The target is a PRC-barrel domain-containing protein from Nitrospirota: MLGLLTLGQTMLSVSSVSFADTVQAQEPMLFSTAGFQAGVIDEVQGSSIRIDGRSYVLKSAVVVLTHEGEPLEIERIIPTSLVKFHLKEGHIDKMVVTLPQ

The starting binder is a nanobody: EVQLLESGGGEVQPGGSLRLSCAASGFSVGNYVMSWYRQAPGKQREWVSTIIPDGTTVYAESVKGRFTISRDNAKNTLYLQMSSLRAEDTAVYYCAKFDVTVTPRRPTDRFYWGQGTLVTVKP

Backbone model:
Amino acid sequence: MLGLLTLGQTMLSVSSVSFADTVQAQEPMLFSTAGFQAGVIDEVQGSSIRIDGRSYVLKSAVVVLTHEGEPLEIERIIPTSLVKFHLKEGHIDKMVVTLPQ
Amino acid sequence: EVQLLESGGGEVQPGGSLRLSCAASGFSVGNYVMSWYRQAPGKQREWVSTIIPDGTTVYAESVKGRFTISRDNAKNTLYLQMSSLRAEDTAVYYCAKFDVTVTPRRPTDRFYWGQGTLVTVKP
Repeated sequence: MLGLLTLGQTMLSVSSVSFADTVQAQEPMLFSTAGFQAGVIDEVQGSSIRIDGRSYVLKSAVVVLTHEGEPLEIERIIPTSLVKFHLKEGHIDKMVVTLPQ
Repeated sequence: EVQLLESGGGEVQPGGSLRLSCAASGFSVGNYVMSWYRQAPGKQREWVSTIIPDGTTVYAESVKGRFTISRDNAKNTLYLQMSSLRAEDTAVYYCAKFDVTVTPRRPTDRFYWGQGTLVTVKP
């Protein structure tokens, strides 16, 4: 089972792509992004983060990874970074951050 | 007090296998992002693999298909099963705990490291 998009299509393409602009279909993803939302990080302040103008709370055991799967210190997140994030009970429990070059 | 103790390193021929272990104390491995890193002599430390609390695993491209990260929550131990070993895998391997819930002042305050175990792949 390589694809996690199940609407009659498979994960078919490979690329480094913007989460906001593109659906990846060809390569196995690092992990499932089913139920994730995409956005642009405006600001990070302690355990809260603003994405596309909305404020969210990070859960105490939040998982924060780079696109490749390496743990990412929240202090190294650069505003304007692309993010895919998952909400559990209204708070962010997982984020995948694509840092700008 | 967090402690991470790696073991299982040694000398191995190319194509061989080793299993590294990381015995943890002071926290439960299943509740944190856990990773393996490695550092070859004269090189910068390199990320190898990550396991997150829900059990999802991810790998650096250079080890994908050859290395498997796993954990045993009852033994509070993280593992790295290495196979098809190559000379470029020679390094000191480090177990790492990553903790976003700590209130850090600097990025390095989020990582806890073991002392490392040496893996040498000989011709």

The site consists mostly of target loops, around M29 to F31, G46 and S47, L58 to V62, and E68 to E73, together with strand residues such as V63 and K94 and the helical I74. Numbering is sequential along each chain, not an antibody scheme. All structures and effects on binding here are computational judgments from a predicted interface, and none is measured. Each candidate edits the parent sequence, the best binder up to that point.

What does T56R do in CDR2, where threonine rests against target F31? It ranks far worse, and the binder can no longer be placed with confidence. A charged side chain probably suits this nonpolar patch poorly.

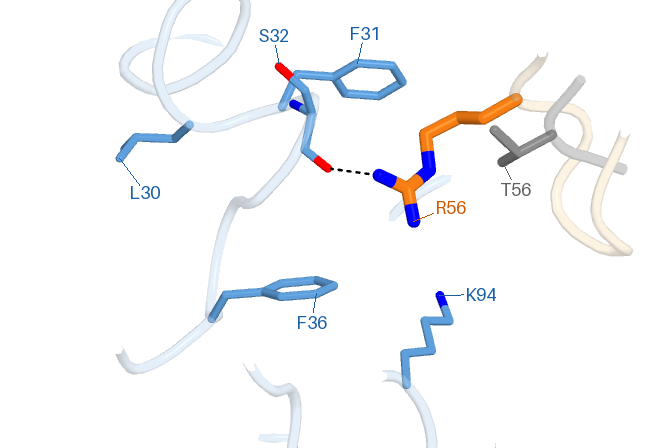
T56R is shown near target L30, F31 and K94, with the old side chain gray, the new one orange and target residues blue. Each close-up shows one of several predicted models, with close polar atoms joined by dashes; a bond that most other predictions lack is treated as absent in the text.

How does P104N fare in CDR3, where proline only grazes target E75? The predicted effect is positive, and this candidate becomes the parent sequence. N104 itself just brushes target S47, but binder V102 now meets target L58 and S60, and binder S35 meets target P71. Binder R110 gives up its salt bridge to target E75. Removing the rigid proline may let the loop settle differently.

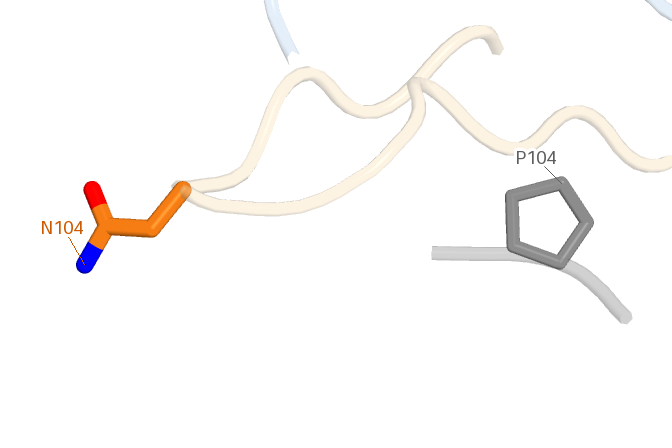
P104N is shown with the old binder laid onto the new pose and no target residue close enough to draw.

What about P107S, at a CDR3 proline lying against target S47, L58 and I74? It ranks about the same and is not kept. Serine exchanges that packing for a hydrogen bond to the backbone of target G46, apparently an even trade.

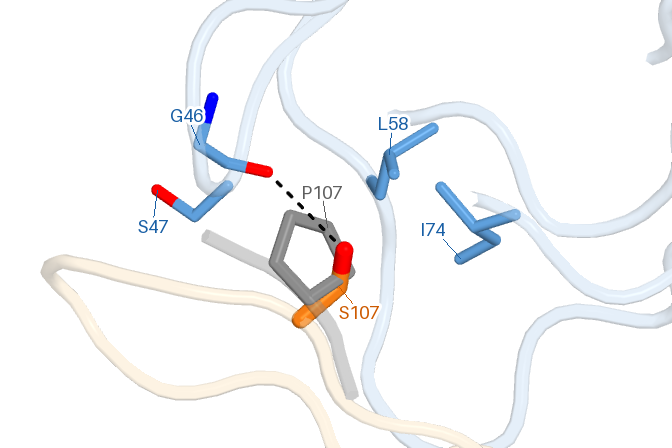
P107S is shown with target G46, S47, L58 and I74.

Does D99E matter, at a CDR3 position with no lasting target contact? The predicted effect is neutral, so the parent sequence stays. Glutamate keeps the charge and reaches farther, but it finds no partner either.

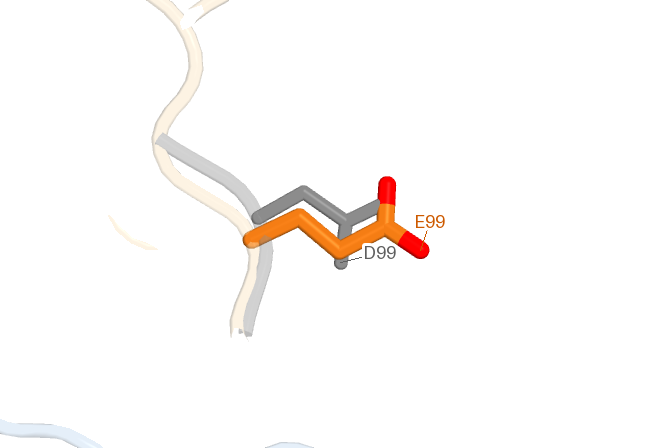
D99E is shown with no target residue close enough to draw.

What happens with V58A/P107I, when the CDR2 valine touches target L30 and G69 and the proline touches target S47, L58 and I74? The pair ranks better, and both edits are carried forward. A58 touches only target G69. I107 retains the proline's packing partners and adds a main-chain hydrogen bond with target G46, plausibly through the amide hydrogen that proline lacks. The backbone of binder N104 also bonds to target S47, and binder D109 leans on target I74. Neither edit is tested alone, so the credit cannot be divided.

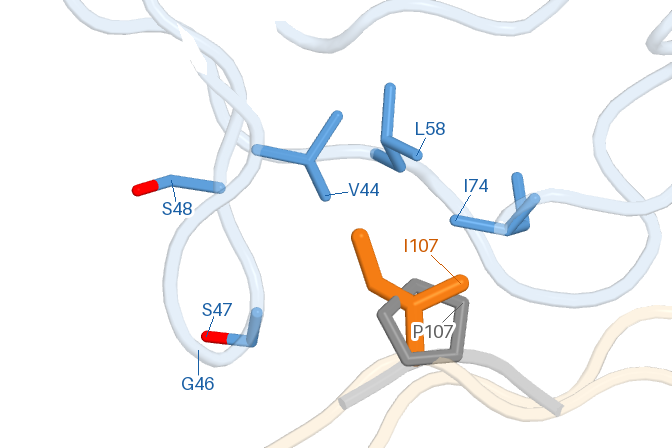
P107I is shown with target G46, S47, L58 and I74.

How does N104S/I107L compare, given that N104 bonds through its backbone to target S47 and I107 engages target G46, S47, L58 and I74? It ranks level with the parent sequence, which stands. Both new residues reproduce those contacts, though binder V102 loses a hydrogen bond to target S60. Backbone bonds can survive a change of side chain, and leucine resembles isoleucine, which may explain the tolerance.

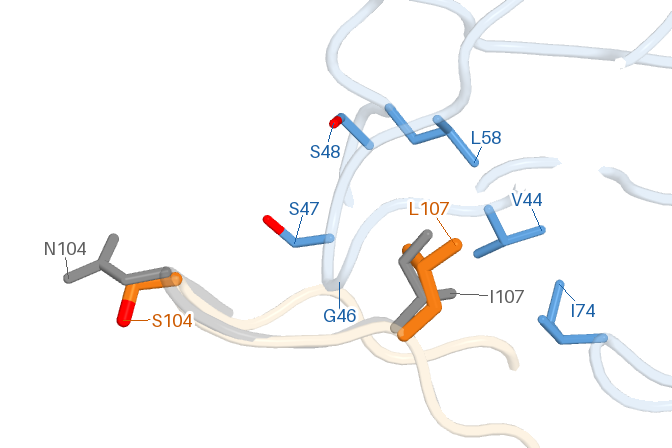
N104S/I107L is shown with target G46, S47, L58 and I74.

What follows from T50I in CDR2, where threonine hydrogen-bonds to the backbone of target G69? The predicted loss is large, and no reliable binding arrangement emerges. Isoleucine has no hydroxyl and is bulkier, so it probably removes the bond and crowds the target loop.

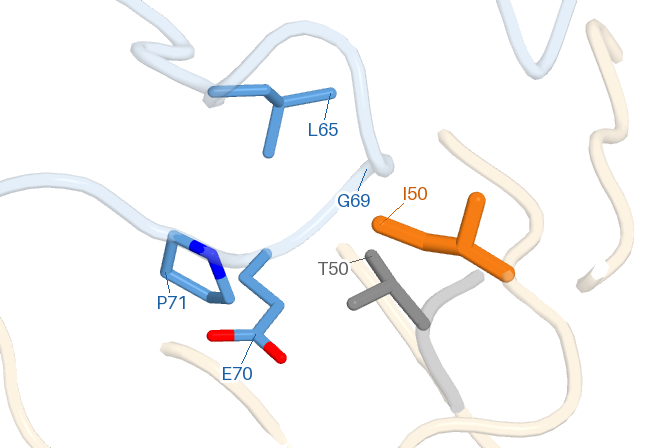
T50I is shown with target L65, G69, E70 and P71.

Where does I52L/R106V land, with CDR2's I52 against target F31 and V63, and CDR3's R106 skimming target G46 and S47? It ranks far worse. L52 keeps target F31 but touches L65 in place of V63, V106 has no stable partner, and binder I107 loses its bond with target G46. The changed branching at 52 may spoil a close fit, but the paired edits leave the cause open.

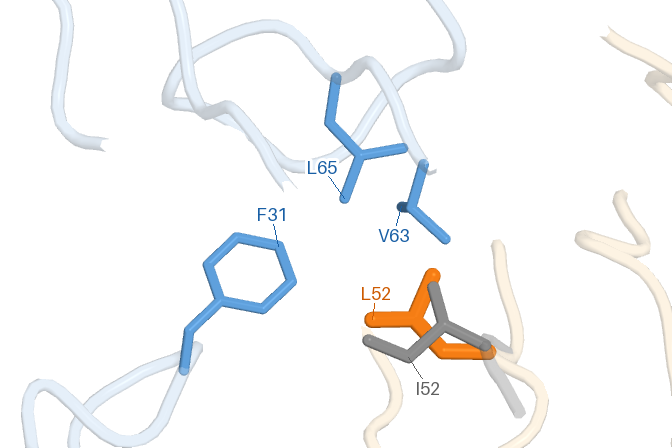
I52L is shown with target F31, V63 and L65.

CDR3's D109 sits near the like charge of target E73, touches E73 and I74, and hydrogen-bonds to the I74 backbone, so what does D109L do? It is predicted to destabilize the complex greatly. Leucine contacts target V64, E73 and I74 but loses the hydrogen bond, and binder V100 loses its main-chain bond with target A61. The polar link seems to be worth more than relief from charge repulsion.

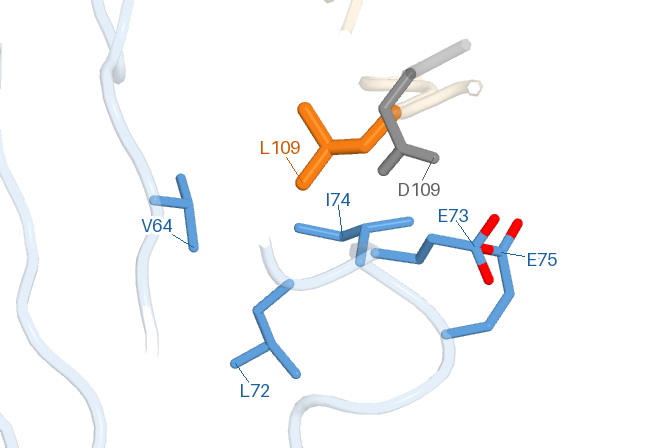
D109L is shown with target V64, E73 and I74.

And I107L/D109S, which replaces that same aspartate along with the isoleucine that engages target G46, S47, L58 and I74? The ranking is about unchanged, and neither edit is kept. S109 preserves the bond to the target I74 backbone and adds hydrogen bonds to target E75. L107 retains only target S47 and L58, and binder V102 and N104 lose contacts. Gains and losses may cancel, with a small polar residue apparently sufficient at 109.

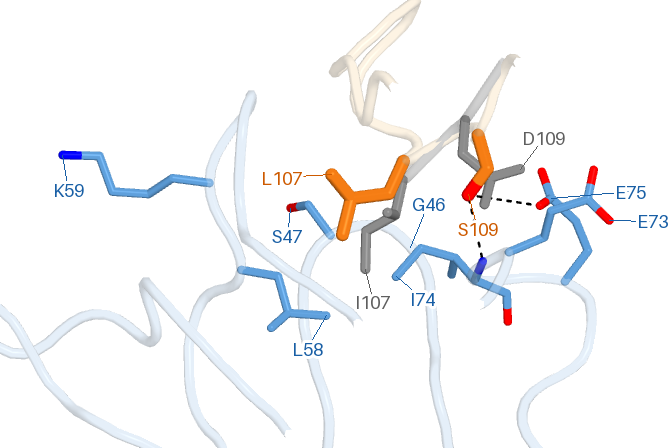
I107L/D109S is shown with target S47, L58, E73, I74 and E75.

What comes of V100L in CDR3, where valine touches target V62 and shares a main-chain bond with target A61? It brings a predicted gain and joins the parent sequence. Leucine lies against target V64 instead. In CDR2, binder T56 gains target M29 and L30, and binder T57 forms a main-chain bond with M29. The longer side chain may adjust how the binder sits, bringing CDR2 closer.

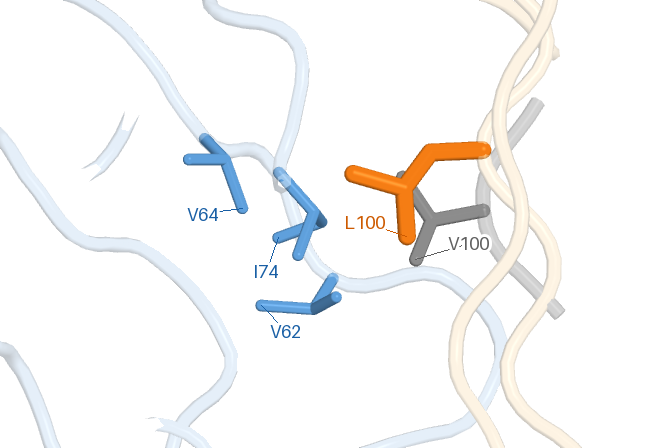
V100L is shown with target V62, V64 and I74.

How does I52D/T57Q rank, when I52 contacts target F31 and V63, and T57 hydrogen-bonds with the backbone of target M29 and F31? It ranks far worse, leaving no trustworthy model of the complex. Burying a charge against nonpolar residues is a likely cost, although the edit at 57 could also contribute.

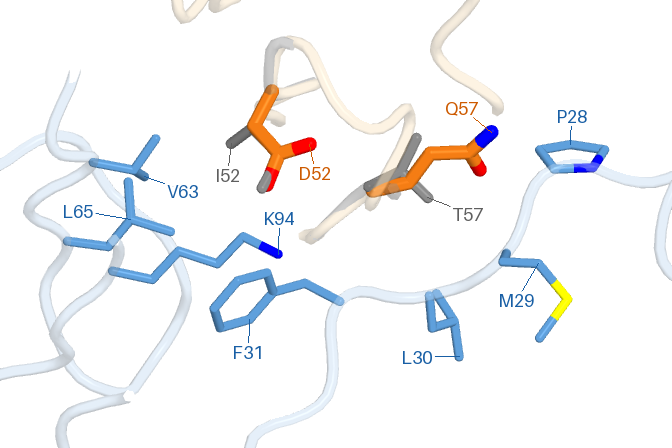
I52D/T57Q is laid onto the parent's pose, near target M29, F31 and V63.

What if D109R puts a positive charge beside target E73, replacing the aspartate that touches it and bonds to the target I74 backbone? The predicted effect is strongly negative. Arginine touches target L72 and E73 and bonds to the L72 backbone, without forming a salt bridge. The binder shifts, and its T57 loses bonds to target M29 and F31. Arginine may be too long to preserve the local geometry.

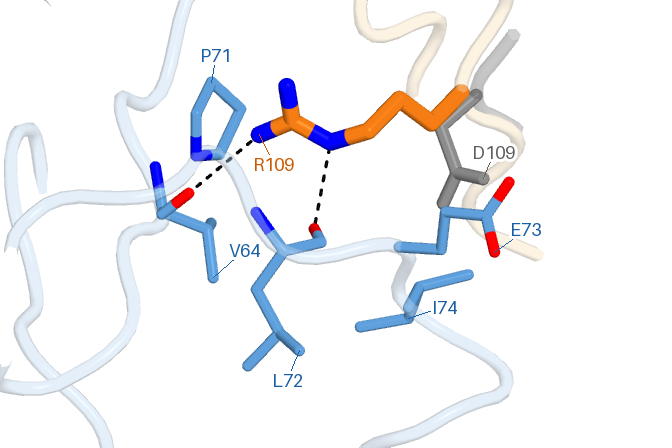
D109R is shown with target L72, E73 and I74.

What is the effect of T56F/R106T, with T56 against target M29, L30 and F31, and R106 at the edge of target G46 and S47? There is no clear predicted gain or loss, and the parent sequence remains. Both new residues keep the same neighbors. Since a large ring fits at 56, the earlier trouble with arginine more likely reflects charge than size.

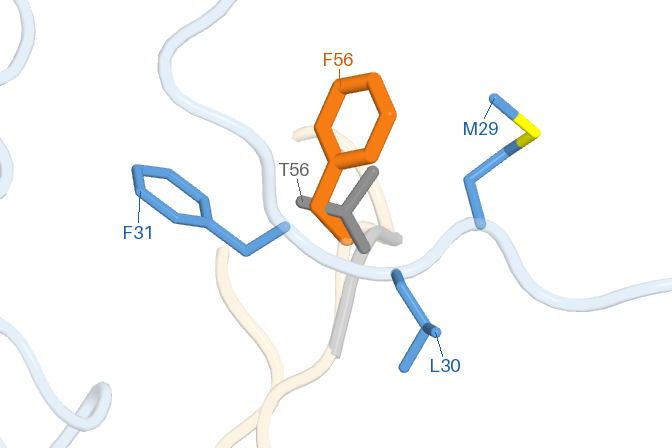
T56F is shown with target M29, L30 and F31.

How does D54S fare in CDR2, where aspartate forms a salt bridge with target K94? This candidate ranks worse. Serine holds no steady contact, and binder T56 and T57 lose their links to target M29. The charge pair probably helps hold the whole loop in place.

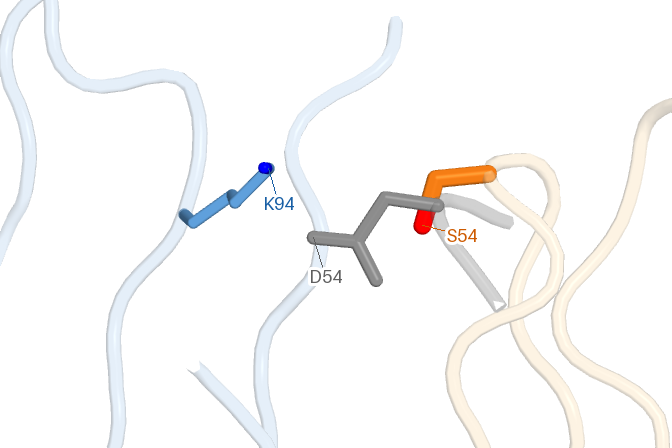
D54S is shown with target K94.

What does F111V do in CDR3, where the ring covers target P71 and E73? It is predicted to destabilize the complex. Valine scarcely reaches target E73, while binder F98 loses target L72 and E73, and binder S35 loses target P71. The ring appears to support its neighbors' packing as well as its own.

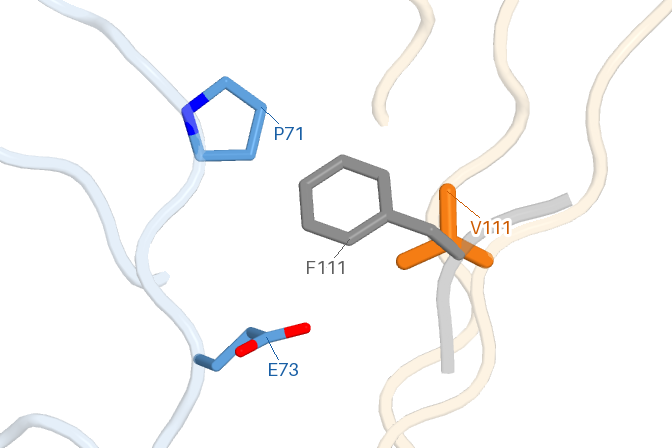
F111V is shown with target P71 and E73.

What about G55W, at a CDR2 glycine that hardly meets target M29? The result is a predicted loss. Tryptophan spreads over target F31, F36, V63, L65, K94 and V96 and bonds to the target S32 backbone. However, binder I52 loses target F31, and the salt bridge from binder D54 to target K94 breaks. The added bulk seems to displace more useful interactions.

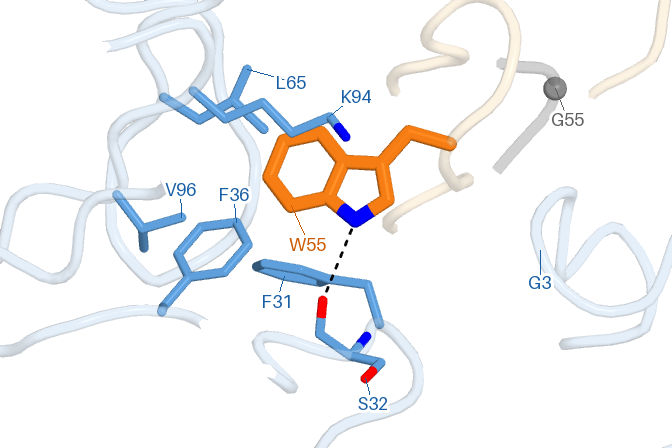
G55W is shown near target F31, F36, L65 and K94, with the old binder laid onto the new pose.

How does D109L behave now that the parent sequence carries L100, with aspartate still touching target E73 and bonding to the target I74 backbone? It again ranks far worse. Leucine touches only target E73, the binder shifts, and its T56 loses target M29 and L30. Seeing this in both backgrounds strengthens the inference that the hydrogen bond matters.

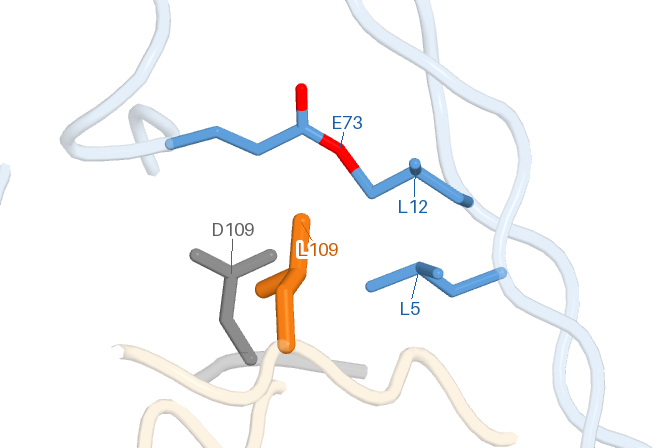
D109L is shown near target L5, L12 and E73, with the old binder laid onto the new pose.

The best candidate overall carries V58A/V100L/P104N/P107I, ranks far better than the start and has a confidently predicted interface: EVQLLESGGGEVQPGGSLRLSCAASGFSVGNYVMSWYRQAPGKQREWVSTIIPDGTTAYAESVKGRFTISRDNAKNTLYLQMSSLRAEDTAVYYCAKFDLTVTNRRITDRFYWGQGTLVTVKP

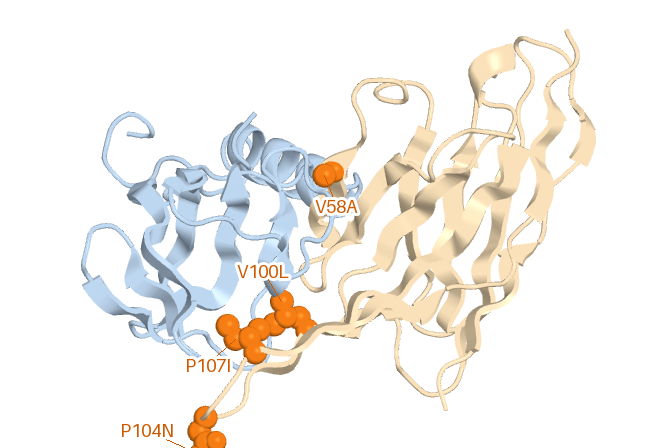
The whole final complex is shown with the target pale blue, the binder pale orange and the side chains that differ from the start as orange spheres.

The predictions favor a binder that covers the target's E68 to E73 loop with aromatic side chains. Binder F111 does better than valine there, while Y37, W47 and F98 also contact the loop but are untested. In CDR2, they favor the small hydrogen-bonding T50 and an acidic residue at 54 facing target K94. They probably also favor isoleucine at 52 against target F31 and V63, although that position changes only in paired edits. Binder position 55 is best left small, and 56 uncharged.

In CDR3, the predictions favor leucine at 100 against target V64, asparagine over proline at 104, and a short polar residue at 109 that can bond to the target I74 backbone. Isoleucine at binder position 107 is favored together with alanine at 58, though 107 tolerates several side chains. The predictions argue against new charges beside target F31, leucine or arginine at binder position 109, and added bulk that costs an existing hydrogen bond at 50 or the salt bridge at 54.